The target was a type 1 pilus tip component from Gammaproteobacteria, or possibly one domain of it: MTSNLIKNMLADWEQKSTNAKEQVSTSIVLNKADLIKVDALAESYQLPAADLLANLINTALREVEVQIPYVAGTRVIRTEEGDPIYEDIGRTPGYLAAKARLKSGS

The starting design was a minibinder of 72 residues: SSEEEARAAAERKRFKQVFYFLGGFMKEIVEENGLSEEETEEVIRTYLAANGITLPEVVEEATKEMMDFVSQ

Structure prediction before any mutation:
């Protein structure tokens, strides 16, 4: 019997413990049709609707972060092996700065 | 061909810029979400495509370099 099953289970427990400690409650206004979909999925899968919604939001935020592109500006900030590296003028620098500020202010 | 070589060179330069600015961000995403090695590769490939890196030989090189980086 492989020890990977227990190792994977322990890693999952660590993740769940960390997630539980950092949760907060908040209220949001949802489109009625969207909430019906969430509640129907929760009923179909026999899962708590709140857990399903939190999972959906986390998954969507991960996809958003992965999809934000680097956008090269005109200012060279560094040269690597003779190639210029241009400033990122896309959305990522502002997003990361805001996220860092919000983390430190909470 | 000469066109494919020029495209590969351009995509390698773009990857260098993407990796310089966003490599650490990608590592943070992988760690924050506890991604498996397989999930990490899928996310990295999606990330490269989102940044215009699509030529297969460049994608394979860039994926390997990013996988090595995020596993540190």

The site had three regions. Target Y70 lay on a loop beside a strand segment that included I77 and I85, with acidic E81 and D83 nearby. One helical stretch offered R62, E65, V66 and Q67, and another T92, Y95, L96 and K99. The binder's first helix reached all three, while its second met the stretch from V66 to Y70.

All structures and outcomes here came from computation rather than experiment. Each step mutated the binder and was compared with the incumbent, the best design up to that point.

Step 1 changed L to I at position 22, F to Y at 25 and E to K at 28. L22 had touched target Y70 and T92, F25 had nestled among E65, T92, Y95 and L96, and E28 had formed a salt bridge with K99. With these mutations, the binder was predicted to hold the target far less firmly. No reliable pose emerged. Placing lysine opposite K99 may have hurt, but no single mutation could be blamed.

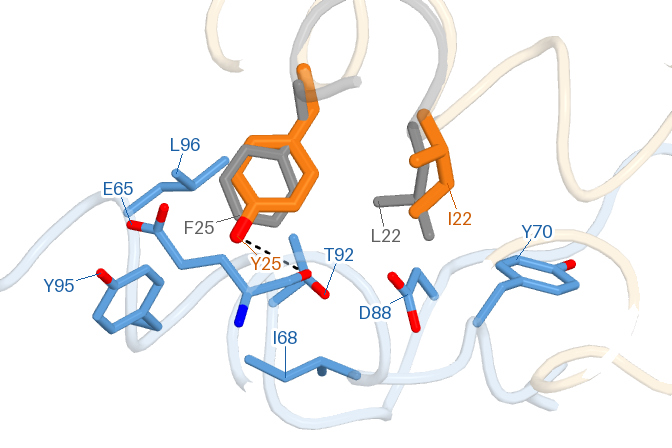
F to Y at 25 and L to I at 22 near target E65, Y70, T92 and L96, with old side chains gray, new ones orange and target residues blue. In every panel, a dashed line is a polar contact in that particular model; the discussion ignores those that don't recur across predictions.

Step 2 changed N to G at position 51, where asparagine had rested against target P69 and hydrogen-bonded to the Y70 backbone. The sequence containing G51 was predicted to bind much more loosely. Its pose was uncertain. Glycine has no side chain to make that bond and also tends to destabilize helices.

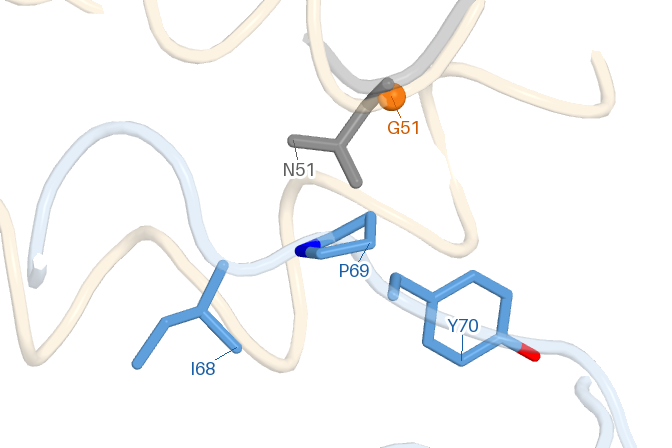
N to G at 51, overlaid on the earlier pose, with target I68, P69 and Y70.

Step 3 changed A to G at position 50, which had touched target Q67. The binder was expected to bind about as readily as before, and the incumbent stayed. G50 only grazed P69, so the alanine methyl group had probably contributed little.

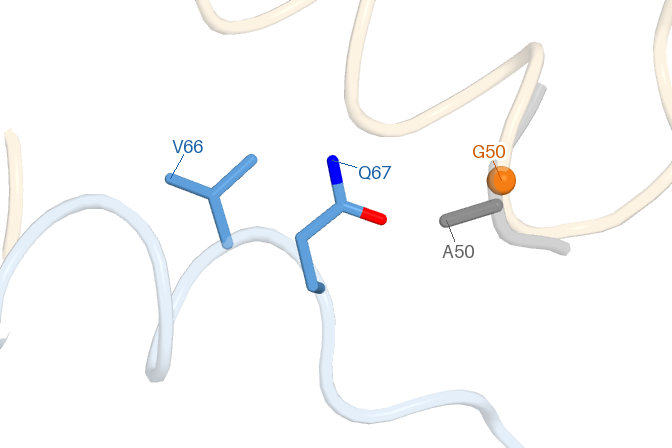
A to G at 50 beside target V66 and Q67.

Step 4 changed F to W at position 21, whose ring had lain among target Y70, I77 and residues I85 to D88. With W21, the modelled grip was about as firm, and the mutation was not kept. Tryptophan retained those neighbors, and both it and binder Q17 gained hydrogen bonds to the Y86 backbone. A larger ring evidently fitted, without net benefit.

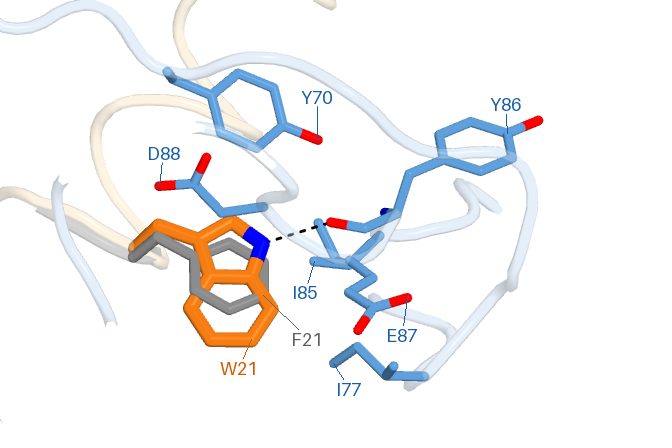
F to W at 21 among target Y70, I77, I85 and Y86.

Step 5 changed F to Y at position 21, L to F at 22 and F to I at 25. The old residues had formed a hydrophobic row running from target I85 past Y70 to L96. This sequence was predicted to bind more loosely. It had no dependable pose, leaving the effects of the three mutations unresolved.

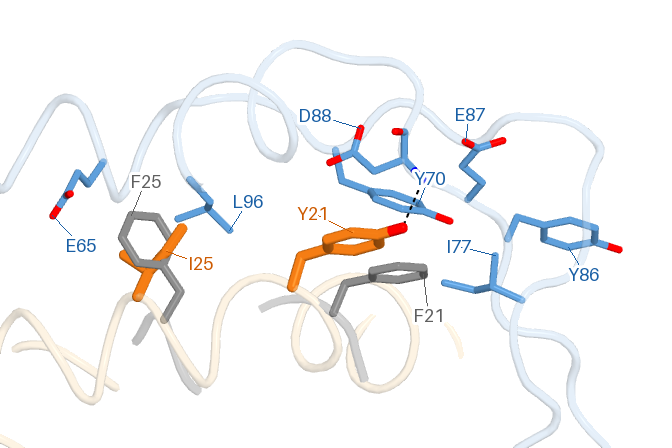
F to Y at 21 and F to I at 25 near target E65, Y70, Y86 and L96.

Step 6 changed F to H at position 21, again replacing the ring between target Y70 and I85. The binder was predicted to bind more readily and became the incumbent. H21 gave up I77 but kept Y70, I85, E87 and D88, and both it and binder Q17 hydrogen-bonded to the Y86 backbone. Binder K16 lost its bridge to E81, and Y20 its contact with I77. Since tryptophan had also bonded to Y86, the advantage perhaps lay in a smaller, more polar ring beside acidic residues.

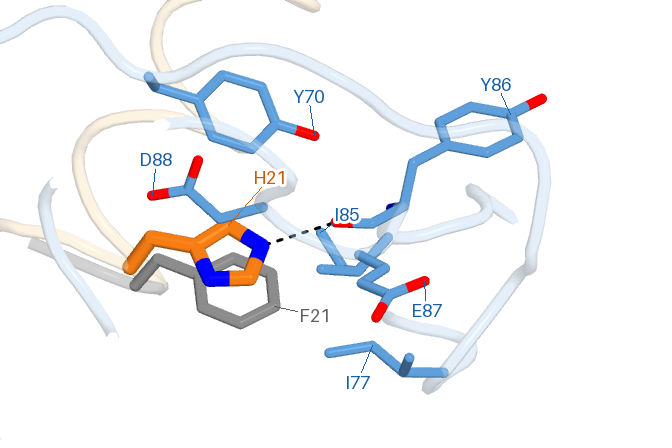
F to H at 21 among target Y70, Y86, E87 and D88.

Step 7 changed N to G at position 51 in this new background, removing the side chain that met target P69 and the Y70 backbone. With G51, the binder was computed to hold less firmly. Glycine made no lasting contact, and binder V18 lost Y70. Two losses in two backgrounds suggested that asparagine anchored the second helix to this loop.

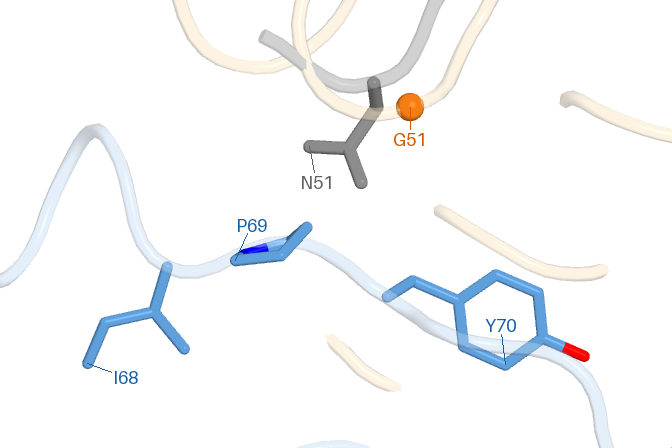
N to G at 51 beside target I68, P69 and Y70.

Step 8 changed A to W at position 50, where alanine now only brushed target V66, Q67 and P69. The sequence containing W50 was predicted to bind far more loosely. Tryptophan touched Q67 and P69 and hydrogen-bonded to the Q67 backbone, but binder T46 lost V66. The bulky ring may have pushed the helix out of place despite its new contacts.

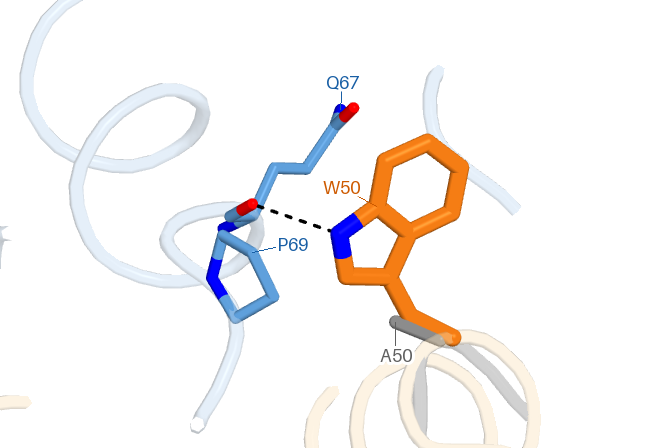
A to W at 50 near target Q67 and P69, with the old binder overlaid on the new pose.

Step 9 changed Y to R at position 47, where tyrosine had leaned on target V66. The binder was expected to bind more readily, and R47 joined H21 in the incumbent. Arginine kept the V66 contact and added hydrogen bonds to the backbones of E65 and V66. Its long chain probably preserved the packing while its charged tip satisfied exposed carbonyl oxygens.

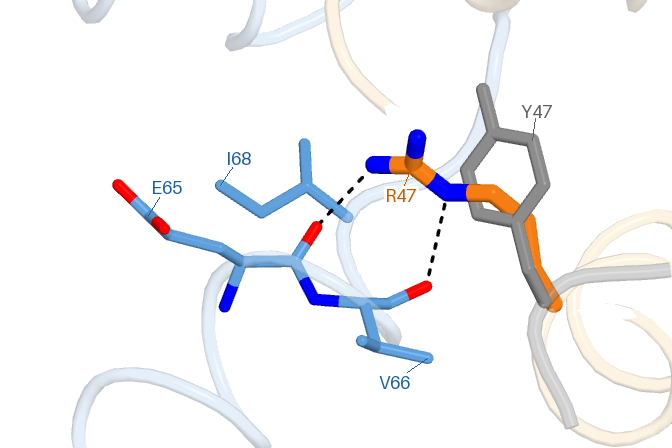
Y to R at 47 beside target E65, V66 and I68.

Step 10 changed Q to N at position 17, H to N at 21 and I to L at 29. Q17 had hydrogen-bonded to target Y70 and the P84 and Y86 backbones, H21 had sat alongside it, and I29 had touched E65 and V66. With these mutations, the predicted hold was less firm. N17 kept all of glutamine's partners, but N21 lost I85, E87 and D88, and L29 lost V66. Reduced packing was a plausible cause, though neither loss was tested alone.

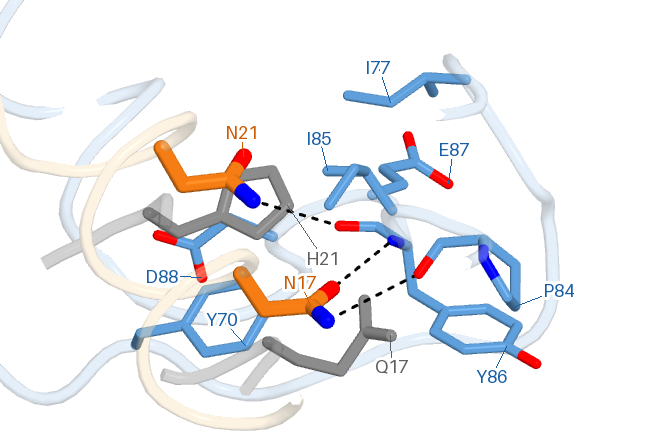
H to N at 21 and Q to N at 17 near target Y70, P84, I85 and Y86.

Step 11 changed R to H at position 14, where arginine had hydrogen-bonded to the backbone of target Y70. The sequence was predicted to bind with similar tightness and was set aside. H14 lay against Y70 instead, so the original bond appeared replaceable.

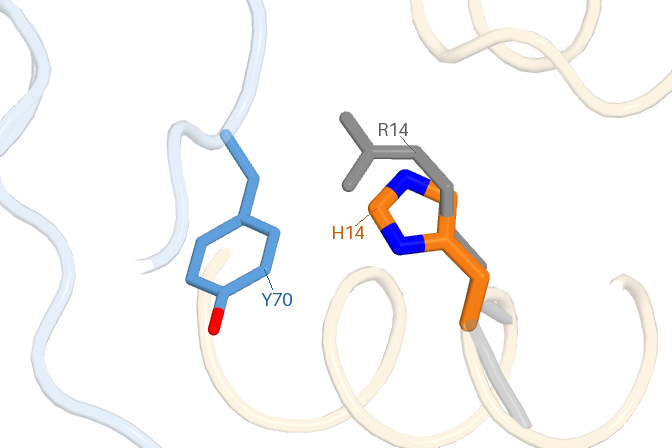
R to H at 14 beside target Y70.

Step 12 changed F to L at position 25, the ring surrounded by target E65, T92, Y95 and L96. The binder was computed to bind much less readily. Leucine made only glancing contact with E65, T92, L96 and K99. Although hydrophobic, it probably lacked the reach and flat face needed here.

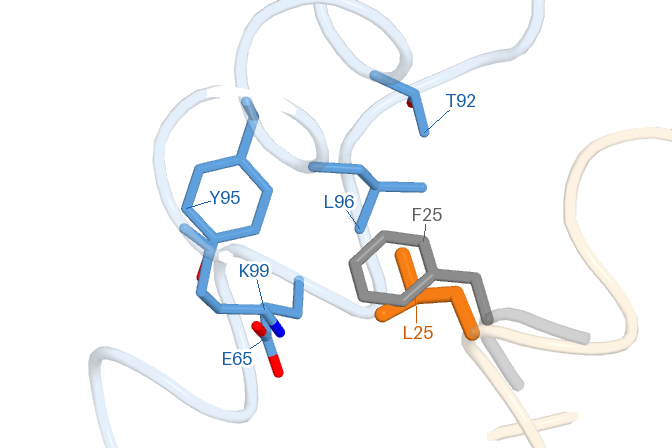
F to L at 25 among target E65, T92, Y95, L96 and K99.

Step 13 changed F to H at position 25, in that same hollow. With H25, the binder was predicted to hold about as firmly, so F25 remained. Histidine touched target E65 and L96 and hydrogen-bonded to E65, while binder I29 and V43 lost V66. The new bond may have offset the lost packing, with a flat ring mattering more than hydrophobicity alone.

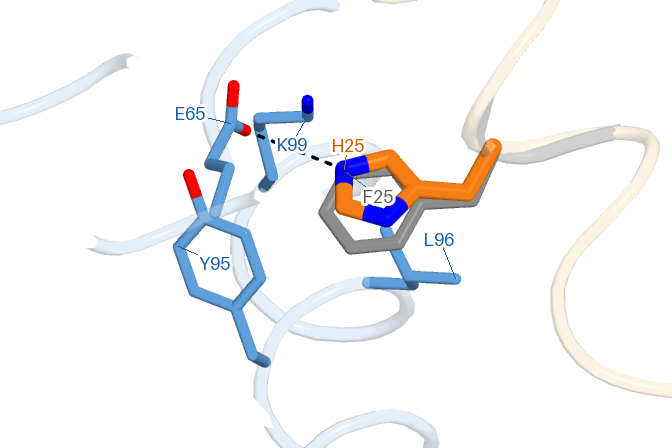
F to H at 25 near target E65, Y95 and L96, with the old binder overlaid on the new pose.

Step 14 changed N to S at position 33, which had rested against target R62. The sequence containing S33 showed about the same modelled tightness and was not adopted. Serine kept the contact and added a hydrogen bond to R62, perhaps worth little where water could compete for it.

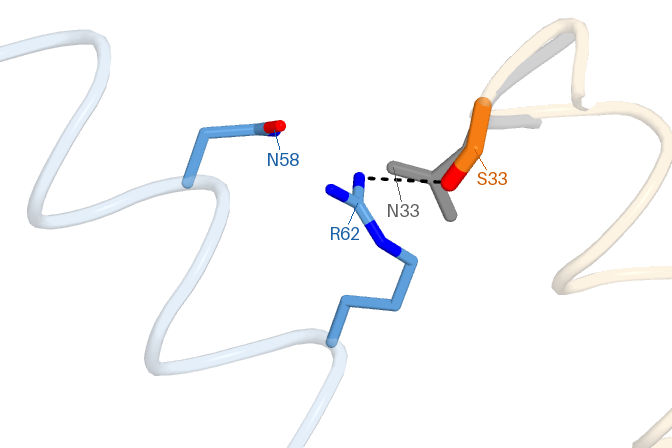
N to S at 33 near target N58 and R62.

Step 15 changed Q to S at position 17, removing the amide that bonded to target Y70, P84 and Y86. The binder was expected to bind about as before, and the incumbent stood. Serine merely touched Y70, and binder H21 lost I85. The contacts did not explain why losing those bonds cost so little.

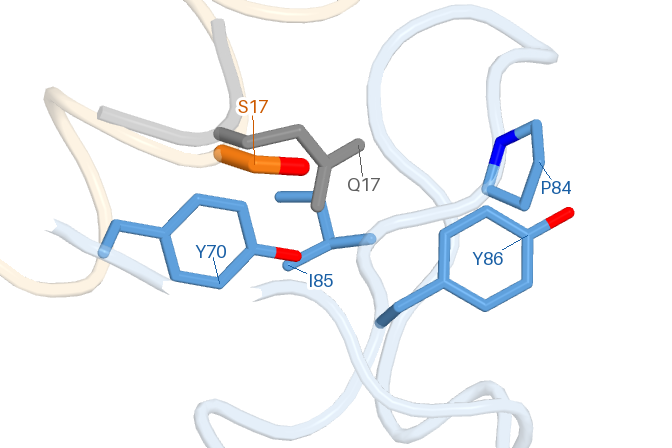
Q to S at 17 near target Y70, P84, I85 and Y86.

Step 16 changed L to Q at position 35, a loop residue that had lain along target R62. With Q35, the predicted hold was far less firm. Glutamine hydrogen-bonded to R62 and binder E39 formed a salt bridge with it, but binder V18 lost Y70 and I29 lost V66. Leucine may have steadied the turn between the helices while covering the arginine's nonpolar stem.

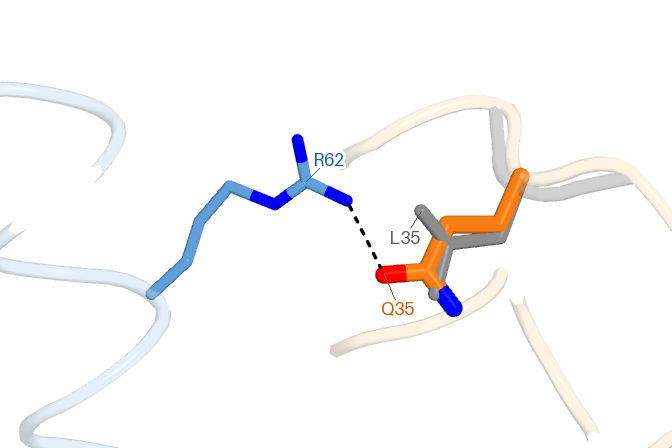
L to Q at 35 beside target R62, with the old binder overlaid on the new pose.

Step 17 changed L to M at position 35, R to Y at 47 and A to Q at 50. The old residues had met target R62, the E65 and V66 backbones, and Q67, respectively. This sequence was predicted to bind much more loosely. The replacements still touched R62, V66 and Q67, but the backbone bonds from position 47 vanished, and binder T46 and N51 lost packing. Undoing step 9 probably contributed, although the other mutations could have too.

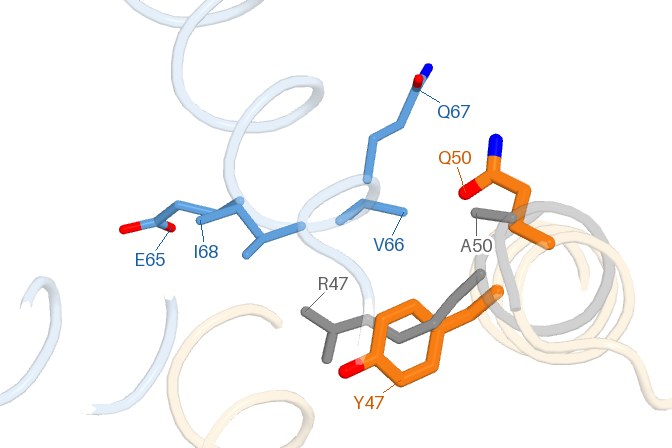
R to Y at 47 and A to Q at 50 near target E65, V66 and Q67.

Step 18 changed Q to N at position 17, M to A at 26 and A to V at 50. Q17 had bonded to target Y70, P84 and Y86, M26 had made no lasting target contact, and A50 had touched Q67. The binder was predicted to bind more readily, and all three mutations entered the incumbent. N17 preserved the bonds, A26 stayed clear of the target, and V50 reached both Q67 and P69. Binder Y20 regained I77, while R47 lost its bond to V66. Valine may have filled a small gap, but the credit belonged to the set.

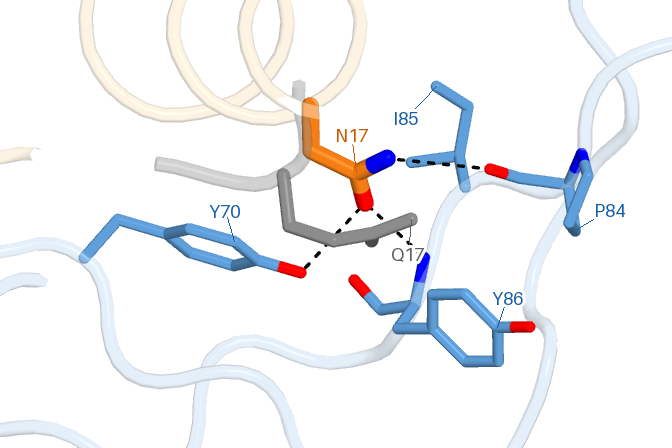
Q to N at 17 near target Y70, P84, I85 and Y86.

Step 19 changed V to I at position 50, where valine had met target Q67 and P69. With I50, the computed hold was about as firm, so valine stayed. Isoleucine also reached V66, and binder R47 regained its bond to that backbone. The extra carbon seemed to fit without adding anything overall.

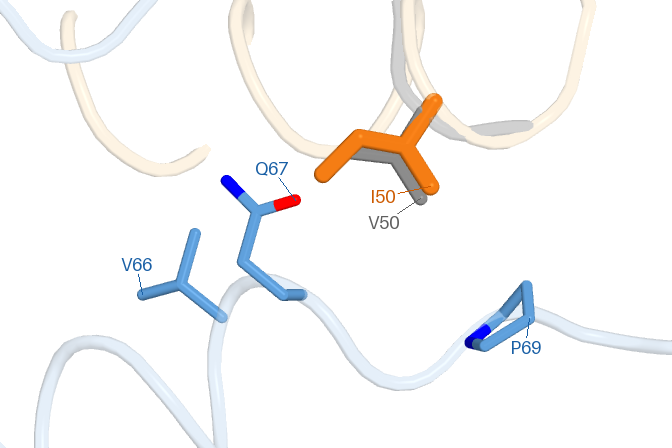
V to I at 50 beside target V66, Q67 and P69.

The best design was therefore that of step 18, carrying N17, H21, A26, R47 and V50, and it was predicted to bind far better than the start, in a confidently modelled complex: SSEEEARAAAERKRFKNVFYHLGGFAKEIVEENGLSEEETEEVIRTRLAVNGITLPEVVEEATKEMMDFVSQ

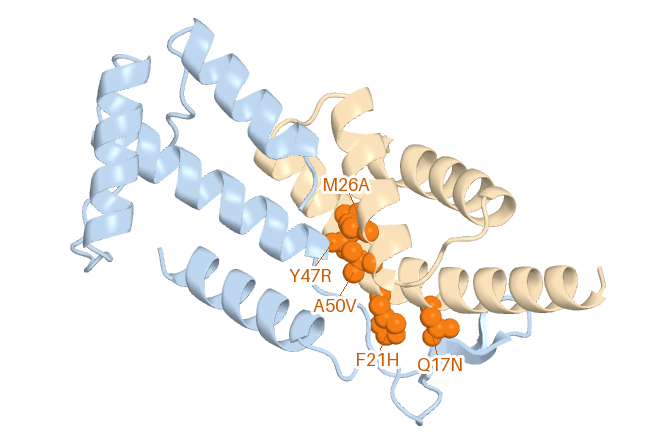
The whole final complex, with the target pale blue, the binder pale orange and side chains that differ from the start as orange spheres.

For this target, the predictions favored a compact polar ring, histidine, at binder position 21 between target Y70 and Y86, and a flat ring, phenylalanine or histidine, at 25 against E65 and L96. They favored leucine at 35 along target R62, arginine at 47 reaching the backbone around E65, and asparagine at 51 bonding to the Y70 backbone. Position 50 accepted side chains from glycine to isoleucine in size, and positions 14, 17 and 33 tolerated the polar replacements tried singly. The final model also paired binder K16 with target E81 and D83, and binder E28 with K99, though neither position was tested alone. The predictions argued against leucine at 25, glutamine at 35, tryptophan at 50 and glycine at 51, and against assuming that an extra hydrogen bond would repay disturbed packing.